A tyrosine on one helix marks the binding site on the target, the bacterial lichenan-specific enzyme IIB component of the phosphotransferase system (PTS). The binder is an antibody Fv. All structures and binding outcomes described here are computed, not measured.

Target sequence: MKILLVCAGGMSTSLVMKKIRAAFGEDEADWSVNADSVENLEQIIDDYDVVLLGPQIGYKKNQLLEMAKEKNKPLDVINSMDYGMGNGINILKQIKKMINK

Starting Fv: VH: QVHLVQSGAEVKKPGASVKVSCKASGYILIFSPYHWVRQAPGQRLEWMGWINNFDGYARYSQKFQDRVTITRDTSASTAYMELSSLRSEDTAVYYCALLQFDYSQIIGIIWGQGTMVTVSS VL: DIVMTQSPDSLAVSLGERATINCKSSQNKKKSKLLSKDLAWYQQKPGQPPKLLFYWVSTRASGVPDRFSGSGSGTDFTLTISSLQAEDVAVYYCHQDYLGLHTFGGGTKVEIK

The predicted pose of the binder on its target:
């Protein structure tokens, strides 16, 4: 699984990525998490399996979900409490729920 | 309810700096960004930049990025905009605005009352 | 880089008649048309801060009367007042948030003829 975090920028994104990676176990051994800005999303979305928006741009969900649905990519906003606390375990649980096939 | 109260009018000389404050009263969501927008007399609105309230990351319009600094103090519920190297064309009303949203739903935009900054020699 | 062009610069309309305001974005080419839909309309009365009317082209903000409508696609957008009222005298601005960069149009002043 290739996970994309989309934010407006800032150091909080780097921390959250580290917390998600730290929550990886054997089942996620070949998983990856990358971050990028919203301006690159359309160009790179096909390289990823699941997209998460930072809470700071949560108000853009409906617009971006339209494009993600056209490309069959799950997209949602990271739970704001888990993002603020850096709870990588809960964020990973959210990701797994989004991709539950 | 949320209200934004800005600091009072200022008169400055060319080459000086001005720092405008914007204090929020009431409940704000920690991810709601503050925006700064100015309007010269008889002219259009100009966006200057915004700040991410959560981590303090700021983004600026290309026009202002060399002269503007936007900051916030979360404990005081206050955002600041500082414009340096003032010129006469910087004479304007400076507004702060707070985009309030919950999850993915826009609740509204709260505007401060505006701060008149006059630059004259 | 993005320029928002409004037309007309001013508009005089009789009470109860239709007012139409146009906004055109200079943004095009390789950029996403879906992301360019982050287009808003604001009303500003003298001595007051702007008031949000629409966001995402056609989504009505709270408290905005039904006589207002927003439409458009691509680079061309329209704000319509179906039956002008006295309280609608104001300057109207379009605004685009394109990839975190915000730009306002030049404004359209609406007056009663």
């Amino acid at each position: 699984m290739k996970i994309l975090l989309v934010c407006a920028g800032g150091m909080s994104t780097s921390l959250v990525m580290k917390k998600i990676r730290a929550a990886f176990g054997e089942d996620e051994a070949d998983w990856s998490v990358n971050a990028d800005s919203v301006e690159n999303l359309e160009q790179i979305i096909d390289d990823y399996d699941v997209v998460l928006l930072g809470p700071q741009i949560g108000y853009k969900k409906n617009q971006l979900l339209e494009m993600a649905k056209e490309k069959n990519k799950p997209l949602d906003v990271i739970n704001s409490m888990d993002y603020g606390m850096g709870n990588g375990i809960n964020i990973l649980k959210q990701i797994k729920k989004m991709i539950n096939k | 309810q949320v209200h934004l109260v800005q600091s009072g009018a200022e008169v400055k000389k060319p080459g000086a700096s001005v720092k405008v404050s914007c204090k929020a009263s009431g409940y704000i969501l920690i991810f709601s960004p503050y925006h700064w927008v100015r309007q010269a007399p008889g002219q259009r609105l100009e966006w200057m930049g915004w700040i991410n309230n959560f981590d303090g990351y700021a983004r600026y319009s290309q026009k202002f990025q060399d002269r503007v600094t936007i900051t916030r103090d979360t404990s005081a519920s206050t955002a600041y905009m500082e414009l340096s190297s003032l010129r006469s064309e910087d004479t304007a009303v400076y507004y702060c605005a707070l985009l309030q949203f919950d999850y993915s739903q826009i609740i509204g935009i709260i505007w401060g009352q505006g701060t008149m900054v006059t630059v004259s020699s | 880089d993005i320029v928002m062009t409004q037309s007309p610069d001013s508009l005089a309309v009789s009470l109860g008649e239709r007012a139409t305001i146009n906004c055109k974005s200079s943004q095009n080419k390789k950029k996403s048309k879906l992301l360019s839909k982050d287009l808003a309309w604001y009303q500003q009365k003298p001595g007051q801060p702007p008031k949000l009317l629409f966001y995402w082209v056609s989504t009505r903000a709270s408290g905005v009367p039904d006589r207002f409508s927003g439409s458009g696609s691509g680079t061309d957008f329209t704000l319509t007042i179906s039956s002008l009222q006295a309280e609608d005298v104001a300057v109207y601005y379009c605004h685009q948030d394109y990839l975190g960069l915000h730009t306002f149009g030049g404004g359209t002043k609406v007056e009663i003829k």

Numbering is sequential along each chain and follows no antibody scheme. Binder residues are labelled heavy or light.

In the starting model, this tyrosine, target Y59, lies against heavy L99, F101 and I106. Other heavy-chain residues cover the target loops around G9 and Q56, while the light chain forms salt bridges with target K60 and E66. Each step tests a mutation on the baseline, meaning the best design so far.

## Step 1: heavy S104P

Heavy S104, in CDR-H3, rests against target K61. According to the structural model, S104P sharply decreases binding to the target, and serine stays. The variant cannot be placed reliably, so its contacts are unknown. Proline restricts the backbone and removes its amide hydrogen, which may distort the loop.

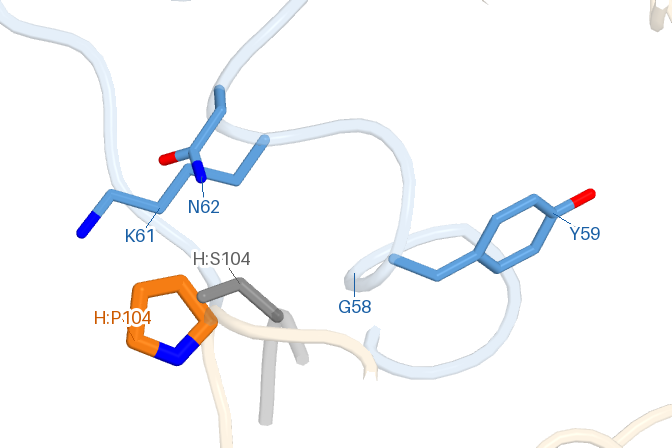
Heavy S104P is shown with the old side chain in gray, the new one in orange, and target G58, Y59, K61 and N62 in blue. The close-ups each come from a single predicted structure, whose polar contacts are dashed; a bond that most other predictions lack is treated as absent in the text.

## Step 2: heavy N52I

Heavy N52, in CDR-H2, only grazes target G9 and Q56. The net prediction for N52I is improved binding, and the mutation joins the baseline. Isoleucine also just brushes target Q56, and heavy W50 loses its packing against target A8, so the contacts do not explain the gain.

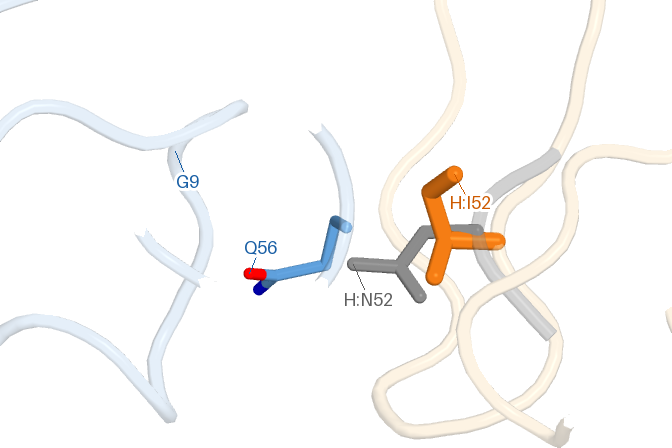
Heavy N52I is shown beside target G9 and Q56.

## Step 3: heavy P33Y

Heavy P33, in CDR-H1, makes no consistent contact with the target. The modelled interaction between the target and the P33Y variant benefits, and this variant becomes the baseline. Tyrosine lies against target Q56 and Y59 and hydrogen-bonds to the Q56 backbone, while heavy F101 picks up contact with target G58. The larger side chain probably spans a gap that proline leaves open.

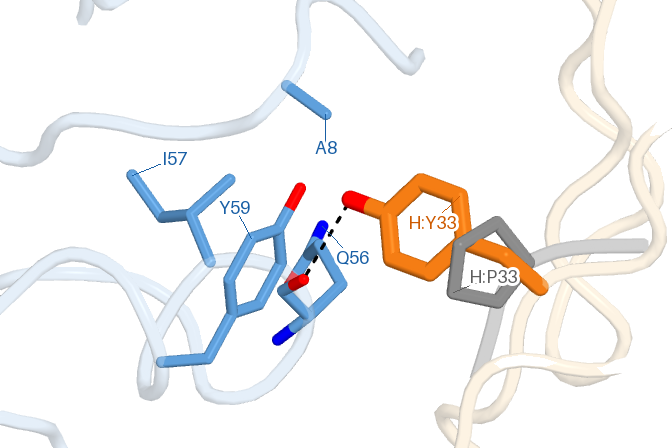
Heavy P33Y is shown with target A8, Q56, I57 and Y59.

## Step 4: heavy I106S

Heavy I106, in CDR-H3, packs against target Y59. Computed binding places I106S far below the baseline, and it is discarded. No dependable bound arrangement emerges for the variant. A small polar side chain is presumably a poor substitute for the hydrocarbon surface that meets the target's aromatic ring.

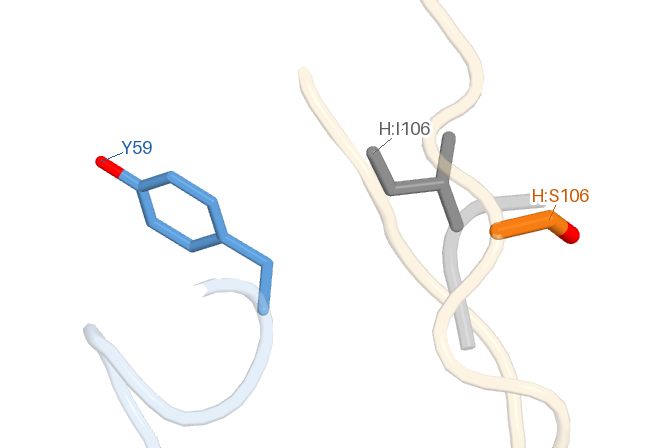
Heavy I106S is shown next to target Y59.

## Step 5: heavy I106V

Heavy I106V shortens the same neighbour of target Y59 by one carbon. Relative to the baseline, the variant is predicted to bind worse, so isoleucine remains. Valine scarcely reaches target Y59. Taken with the larger loss for serine, this suggests that the position needs both hydrophobic character and sufficient length.

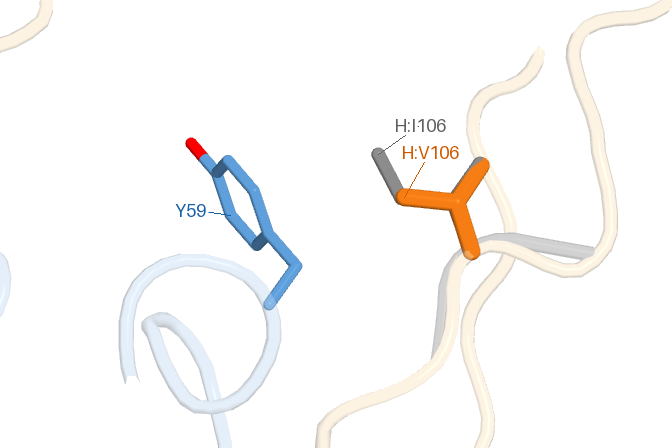
Heavy I106V is shown next to target Y59.

## Step 6: heavy Y103G

Heavy Y103, in CDR-H3, hydrogen-bonds to target K61 and D76 and leans on target V77. Y103G is a predicted setback and is not kept. Glycine only skims target G58 and Y59, and heavy F101 loses its packing against target G58. Removing the side chain probably costs the loop an anchor and may also make it more flexible.

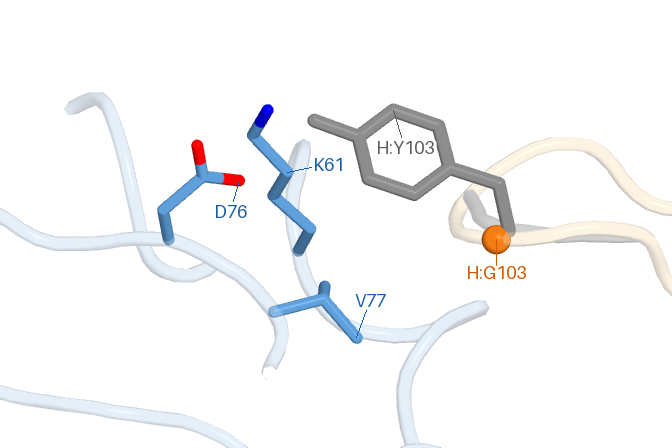
Heavy Y103G is shown with target K61, D76 and V77.

## Step 7: heavy S104P

Heavy S104, still against target K61, is again changed to proline, now alongside heavy N52I and P33Y. According to the model, S104P once more greatly decreases binding, and the baseline stands. The bound structure is again unresolved, which fits a local backbone problem that the mutations in other loops do not offset.

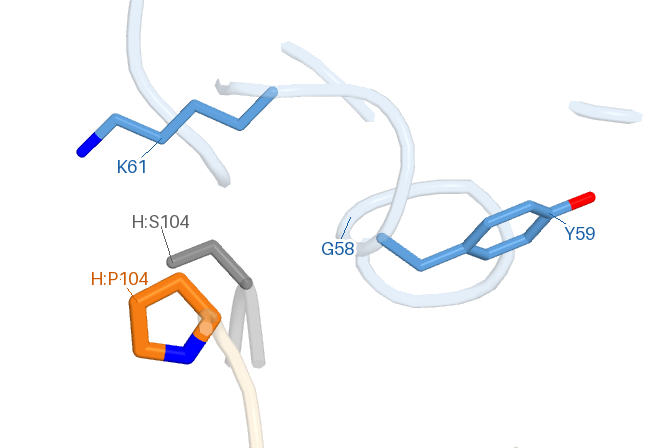
Heavy S104P is shown with target G58, Y59 and K61.

## Step 8: heavy D55I

Heavy D55, in CDR-H2, touches and hydrogen-bonds to target S12. The overall prediction for D55I is poorer binding, and aspartate is retained. Isoleucine contacts target Q56 instead. Heavy Y33 loses its packing against that residue, and heavy F31 and F54 lose theirs against target Y83. Light S32 and W56 gain packing against target E42 and N62, respectively, apparently too little to make up for the missing hydrogen bond and the disturbed aromatic contacts.

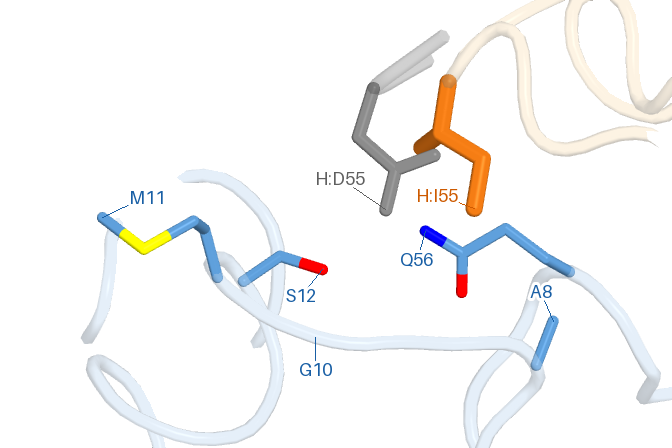
Heavy D55I is shown with target A8, G10, M11, S12 and Q56.

## Step 9: light K31S

Light K31, in CDR-L1, has no lasting contact with the target. The predicted interaction between the target and the K31S variant is essentially unaffected, and the baseline keeps lysine. Serine does not engage the target either, which probably explains why losing the charge matters little.

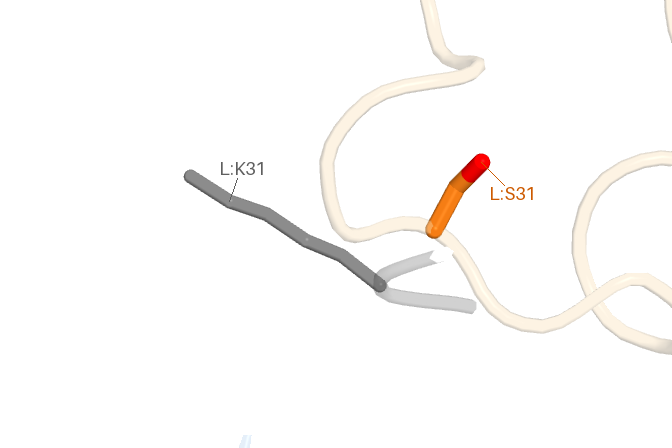
Light K31S is shown with the old binder superimposed on the new pose and no target residue near enough to draw.

## Step 10: heavy L99F

Heavy L99, in CDR-H3, sits against target Y59. Computed binding ranks L99F above the baseline, and the mutation is carried forward. Phenylalanine has the same partner, so the gain may lie in the quality of the fit, with a broad aromatic ring meeting the target tyrosine more fully than leucine does.

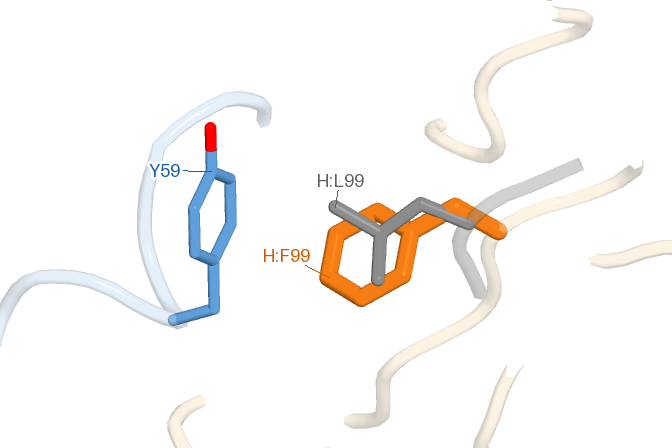
Heavy L99F is shown beside target Y59.

## Step 11: heavy F99I

Heavy F99I replaces the newly installed ring next to target Y59 with a β-branched side chain. Relative to the baseline, the variant is expected to bind far worse, and phenylalanine stays. Isoleucine holds no stable contact with the target. Because leucine and phenylalanine both reach target Y59, shape seems to matter here beyond hydrophobicity alone.

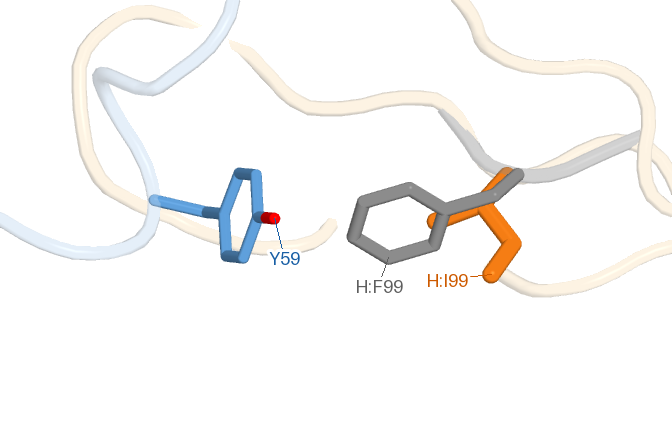
Heavy F99I is shown beside target Y59.

## Step 12: heavy Y57H

Heavy Y57, in CDR-H2, lies over target G9 and G10. Y57H is likely neutral for predicted binding and is not adopted. Histidine covers the same glycines and adds a hydrogen bond to the backbone of target A8, without evident benefit. Glycines leave the backbone exposed, and either flat ring appears to suit that surface.

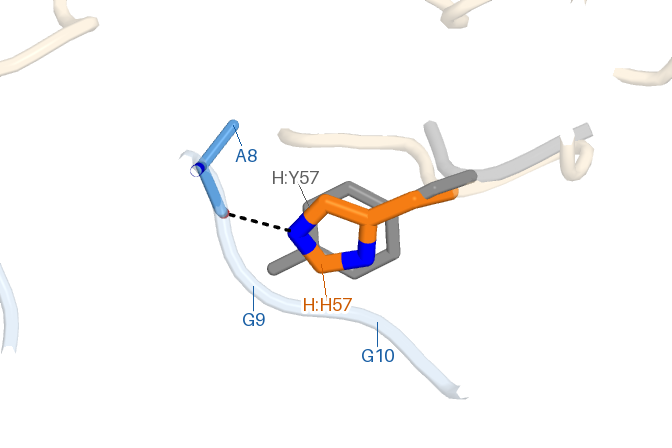
Heavy Y57H is shown with target A8, G9 and G10.

## Step 13: heavy Y103L

Heavy Y103L puts an aliphatic side chain where tyrosine hydrogen-bonds to target K61 and D76 and contacts target V77. In the structural model, the mutation decreases binding, so it is dropped. Leucine makes only glancing contact with target G58, Y59 and S80, and heavy Y33 loses its packing against target Q56. As both glycine and leucine fall short, the position probably depends on tyrosine's reach and hydroxyl group.

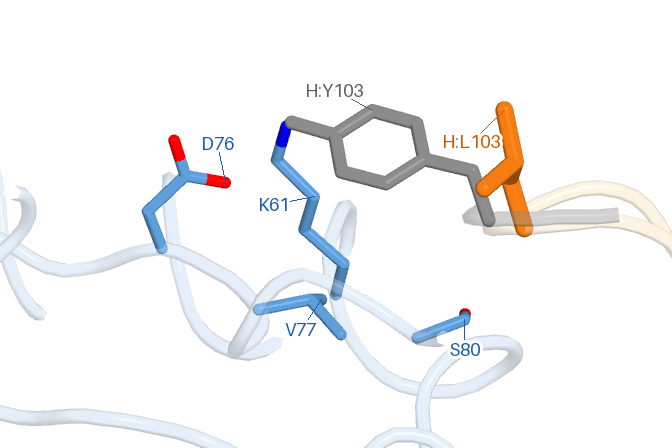
Heavy Y103L is shown with target K61, D76, V77 and S80.

## Step 14: light D38N

Light D38, in CDR-L1, forms a salt bridge with target K60. On balance, D38N leaves predicted binding about the same, and the baseline is unchanged. Asparagine gives up the salt bridge and hydrogen-bonds to target Q63. One polar interaction plausibly compensates for the other.

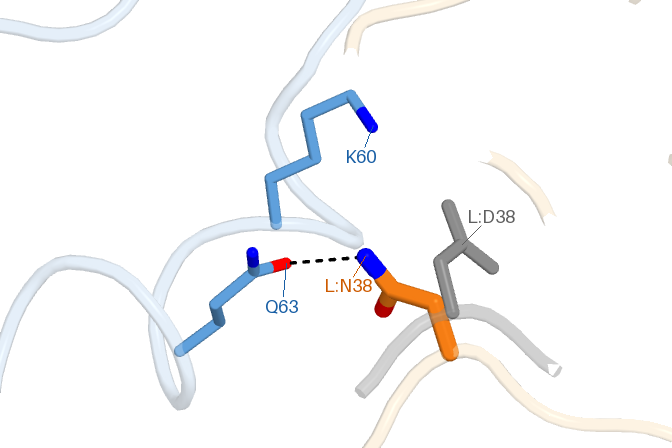
Light D38N is shown with target K60 and Q63.

## Step 15: heavy F31Q

Heavy F31, in CDR-H1, nestles among target P55, Q56, S80 and Y83. The computed interaction between the target and the F31Q variant suffers badly, and phenylalanine is kept. Glutamine trades that packing for a hydrogen bond to the backbone of target P55. Heavy Y33 also loses its packing against target Q56, and heavy D55 its hydrogen bond to target S12. Heavy R59 gains a salt bridge with target E39 and light D38 a contact with target Q63, but these apparently cannot replace a well-seated aromatic ring.

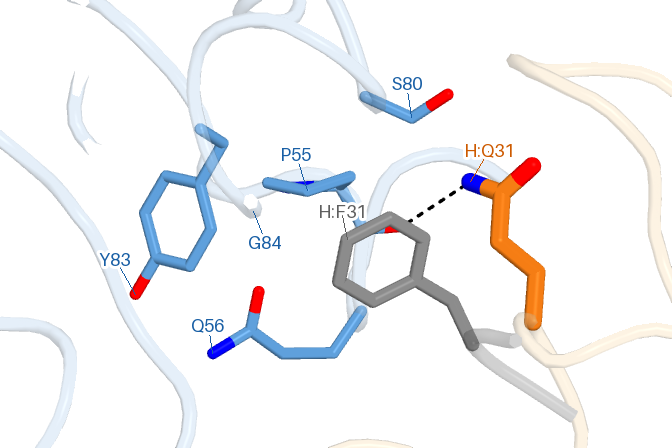
Heavy F31Q is shown with target P55, Q56, S80, Y83 and G84.

## Step 16: heavy Y33F

Heavy Y33F removes the hydroxyl from the tyrosine that contacts target Q56 and Y59 and hydrogen-bonds to the Q56 backbone. The prediction places the variant far below the baseline, which keeps tyrosine. Phenylalanine retains only the contact with target Y59. The hydroxyl therefore seems both to supply the hydrogen bond and to hold the ring against target Q56.

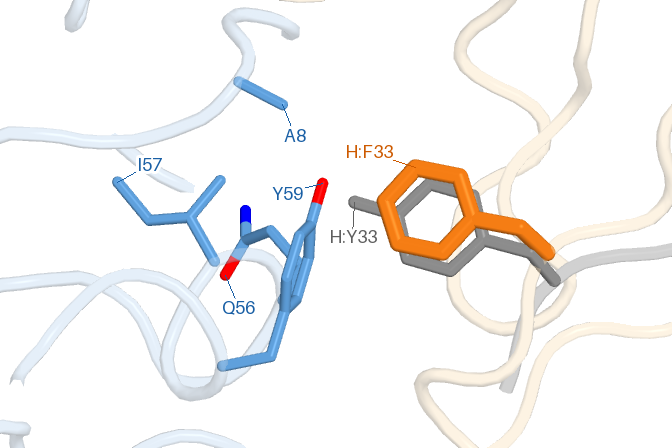
Heavy Y33F is shown with target A8, Q56, I57 and Y59.

## Step 17: heavy Y57R

Heavy Y57R exchanges the ring over target G9 and G10 for a long, charged side chain. Compared with the baseline, the variant is predicted to bind worse and is set aside. Arginine hydrogen-bonds to the backbone of target G9 but does not pack against the glycines. Heavy Y33 loses its packing against target Q56, and heavy D55 its hydrogen bond to target S12. Together with the histidine result, this suggests that a ring matters more here than a backbone hydrogen bond.

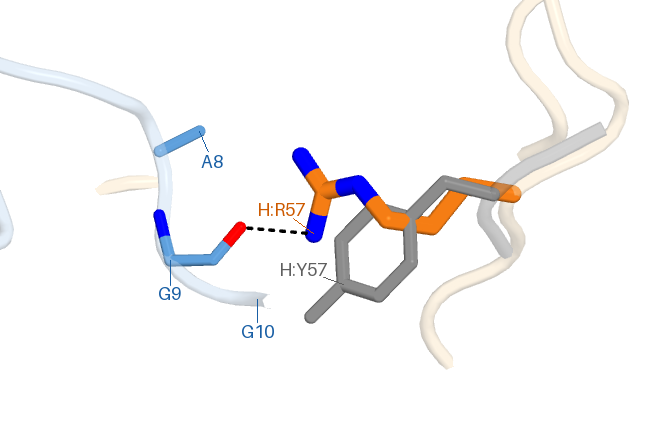
Heavy Y57R is shown with target A8, G9 and G10.

## Step 18: light G100L

Light G100, in CDR-L3, has no side chain and no persistent target contact. G100L is likely an improvement in modelled binding and enters the baseline. Leucine packs against target A8, V38, I57 and K60. It probably fills a vacant, largely hydrophobic recess, to which the aliphatic stem of the lysine may contribute.

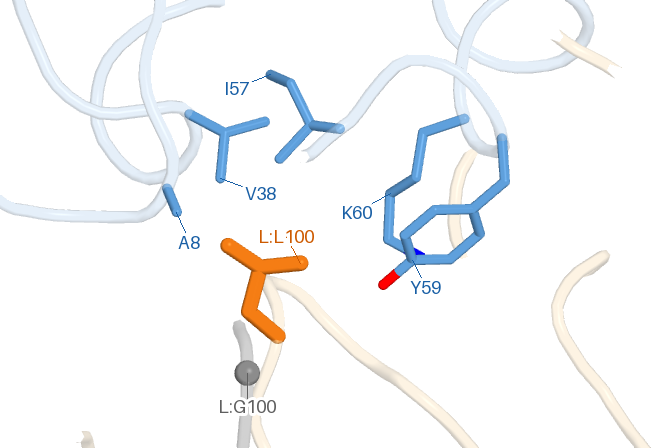
Light G100L is shown with target A8, V38, I57, Y59 and K60.

## Final design

The best design carries heavy P33Y, N52I and L99F together with light G100L. It is predicted to bind far better than the starting Fv, and its interface is modelled with confidence. In this structure, heavy I52 packs against target Q56.

Final Fv: VH: QVHLVQSGAEVKKPGASVKVSCKASGYILIFSYYHWVRQAPGQRLEWMGWIINFDGYARYSQKFQDRVTITRDTSASTAYMELSSLRSEDTAVYYCALFQFDYSQIIGIIWGQGTMVTVSS VL: DIVMTQSPDSLAVSLGERATINCKSSQNKKKSKLLSKDLAWYQQKPGQPPKLLFYWVSTRASGVPDRFSGSGSGTDFTLTISSLQAEDVAVYYCHQDYLLLHTFGGGTKVEIK

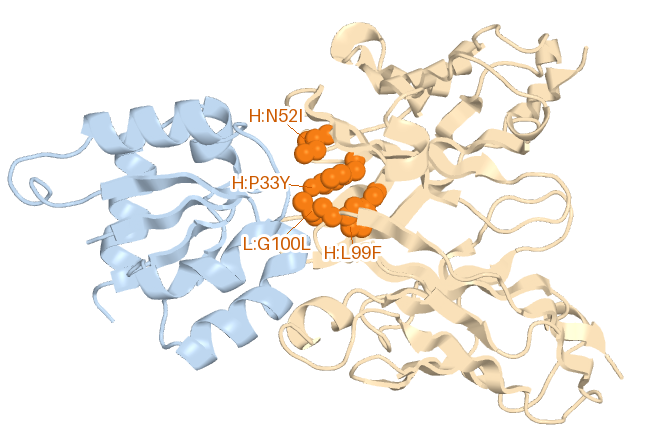
The final complex is shown with the target in pale blue, the binder in pale orange, and the side chains that differ from the start as orange spheres.

## What the predictions favor

The predictions favor aromatic side chains around target P55 to Y59: phenylalanine at heavy 31 and 99, and tyrosine at heavy 33, where the hydroxyl reaches the target backbone. Heavy F101 covers the same stretch but is untested. On the flanks, they favor tyrosine at heavy 103 for target K61 and D76, aspartate at heavy 55 beside target S12, and a flat ring, tyrosine or histidine, at heavy 57 over the target glycines.

Aliphatic side chains are preferred at light 100, where leucine meets target A8, V38 and I57, and at heavy 52 and 106, where isoleucine fares best, although heavy 106 is not among the final model's steady contacts. Light K37, D38 and D97 complement the charges of target E66 and K60, with a neutral amide tolerated at light 38.

The predictions argue against proline at heavy 104, shorter side chains at heavy 106, isoleucine at heavy 55 or 99, and loss of the tyrosine hydrogen bonds at heavy 33 or 103. They also disfavor giving up ring packing at heavy 31 or 57 for a flexible polar side chain, even one that gains a hydrogen bond.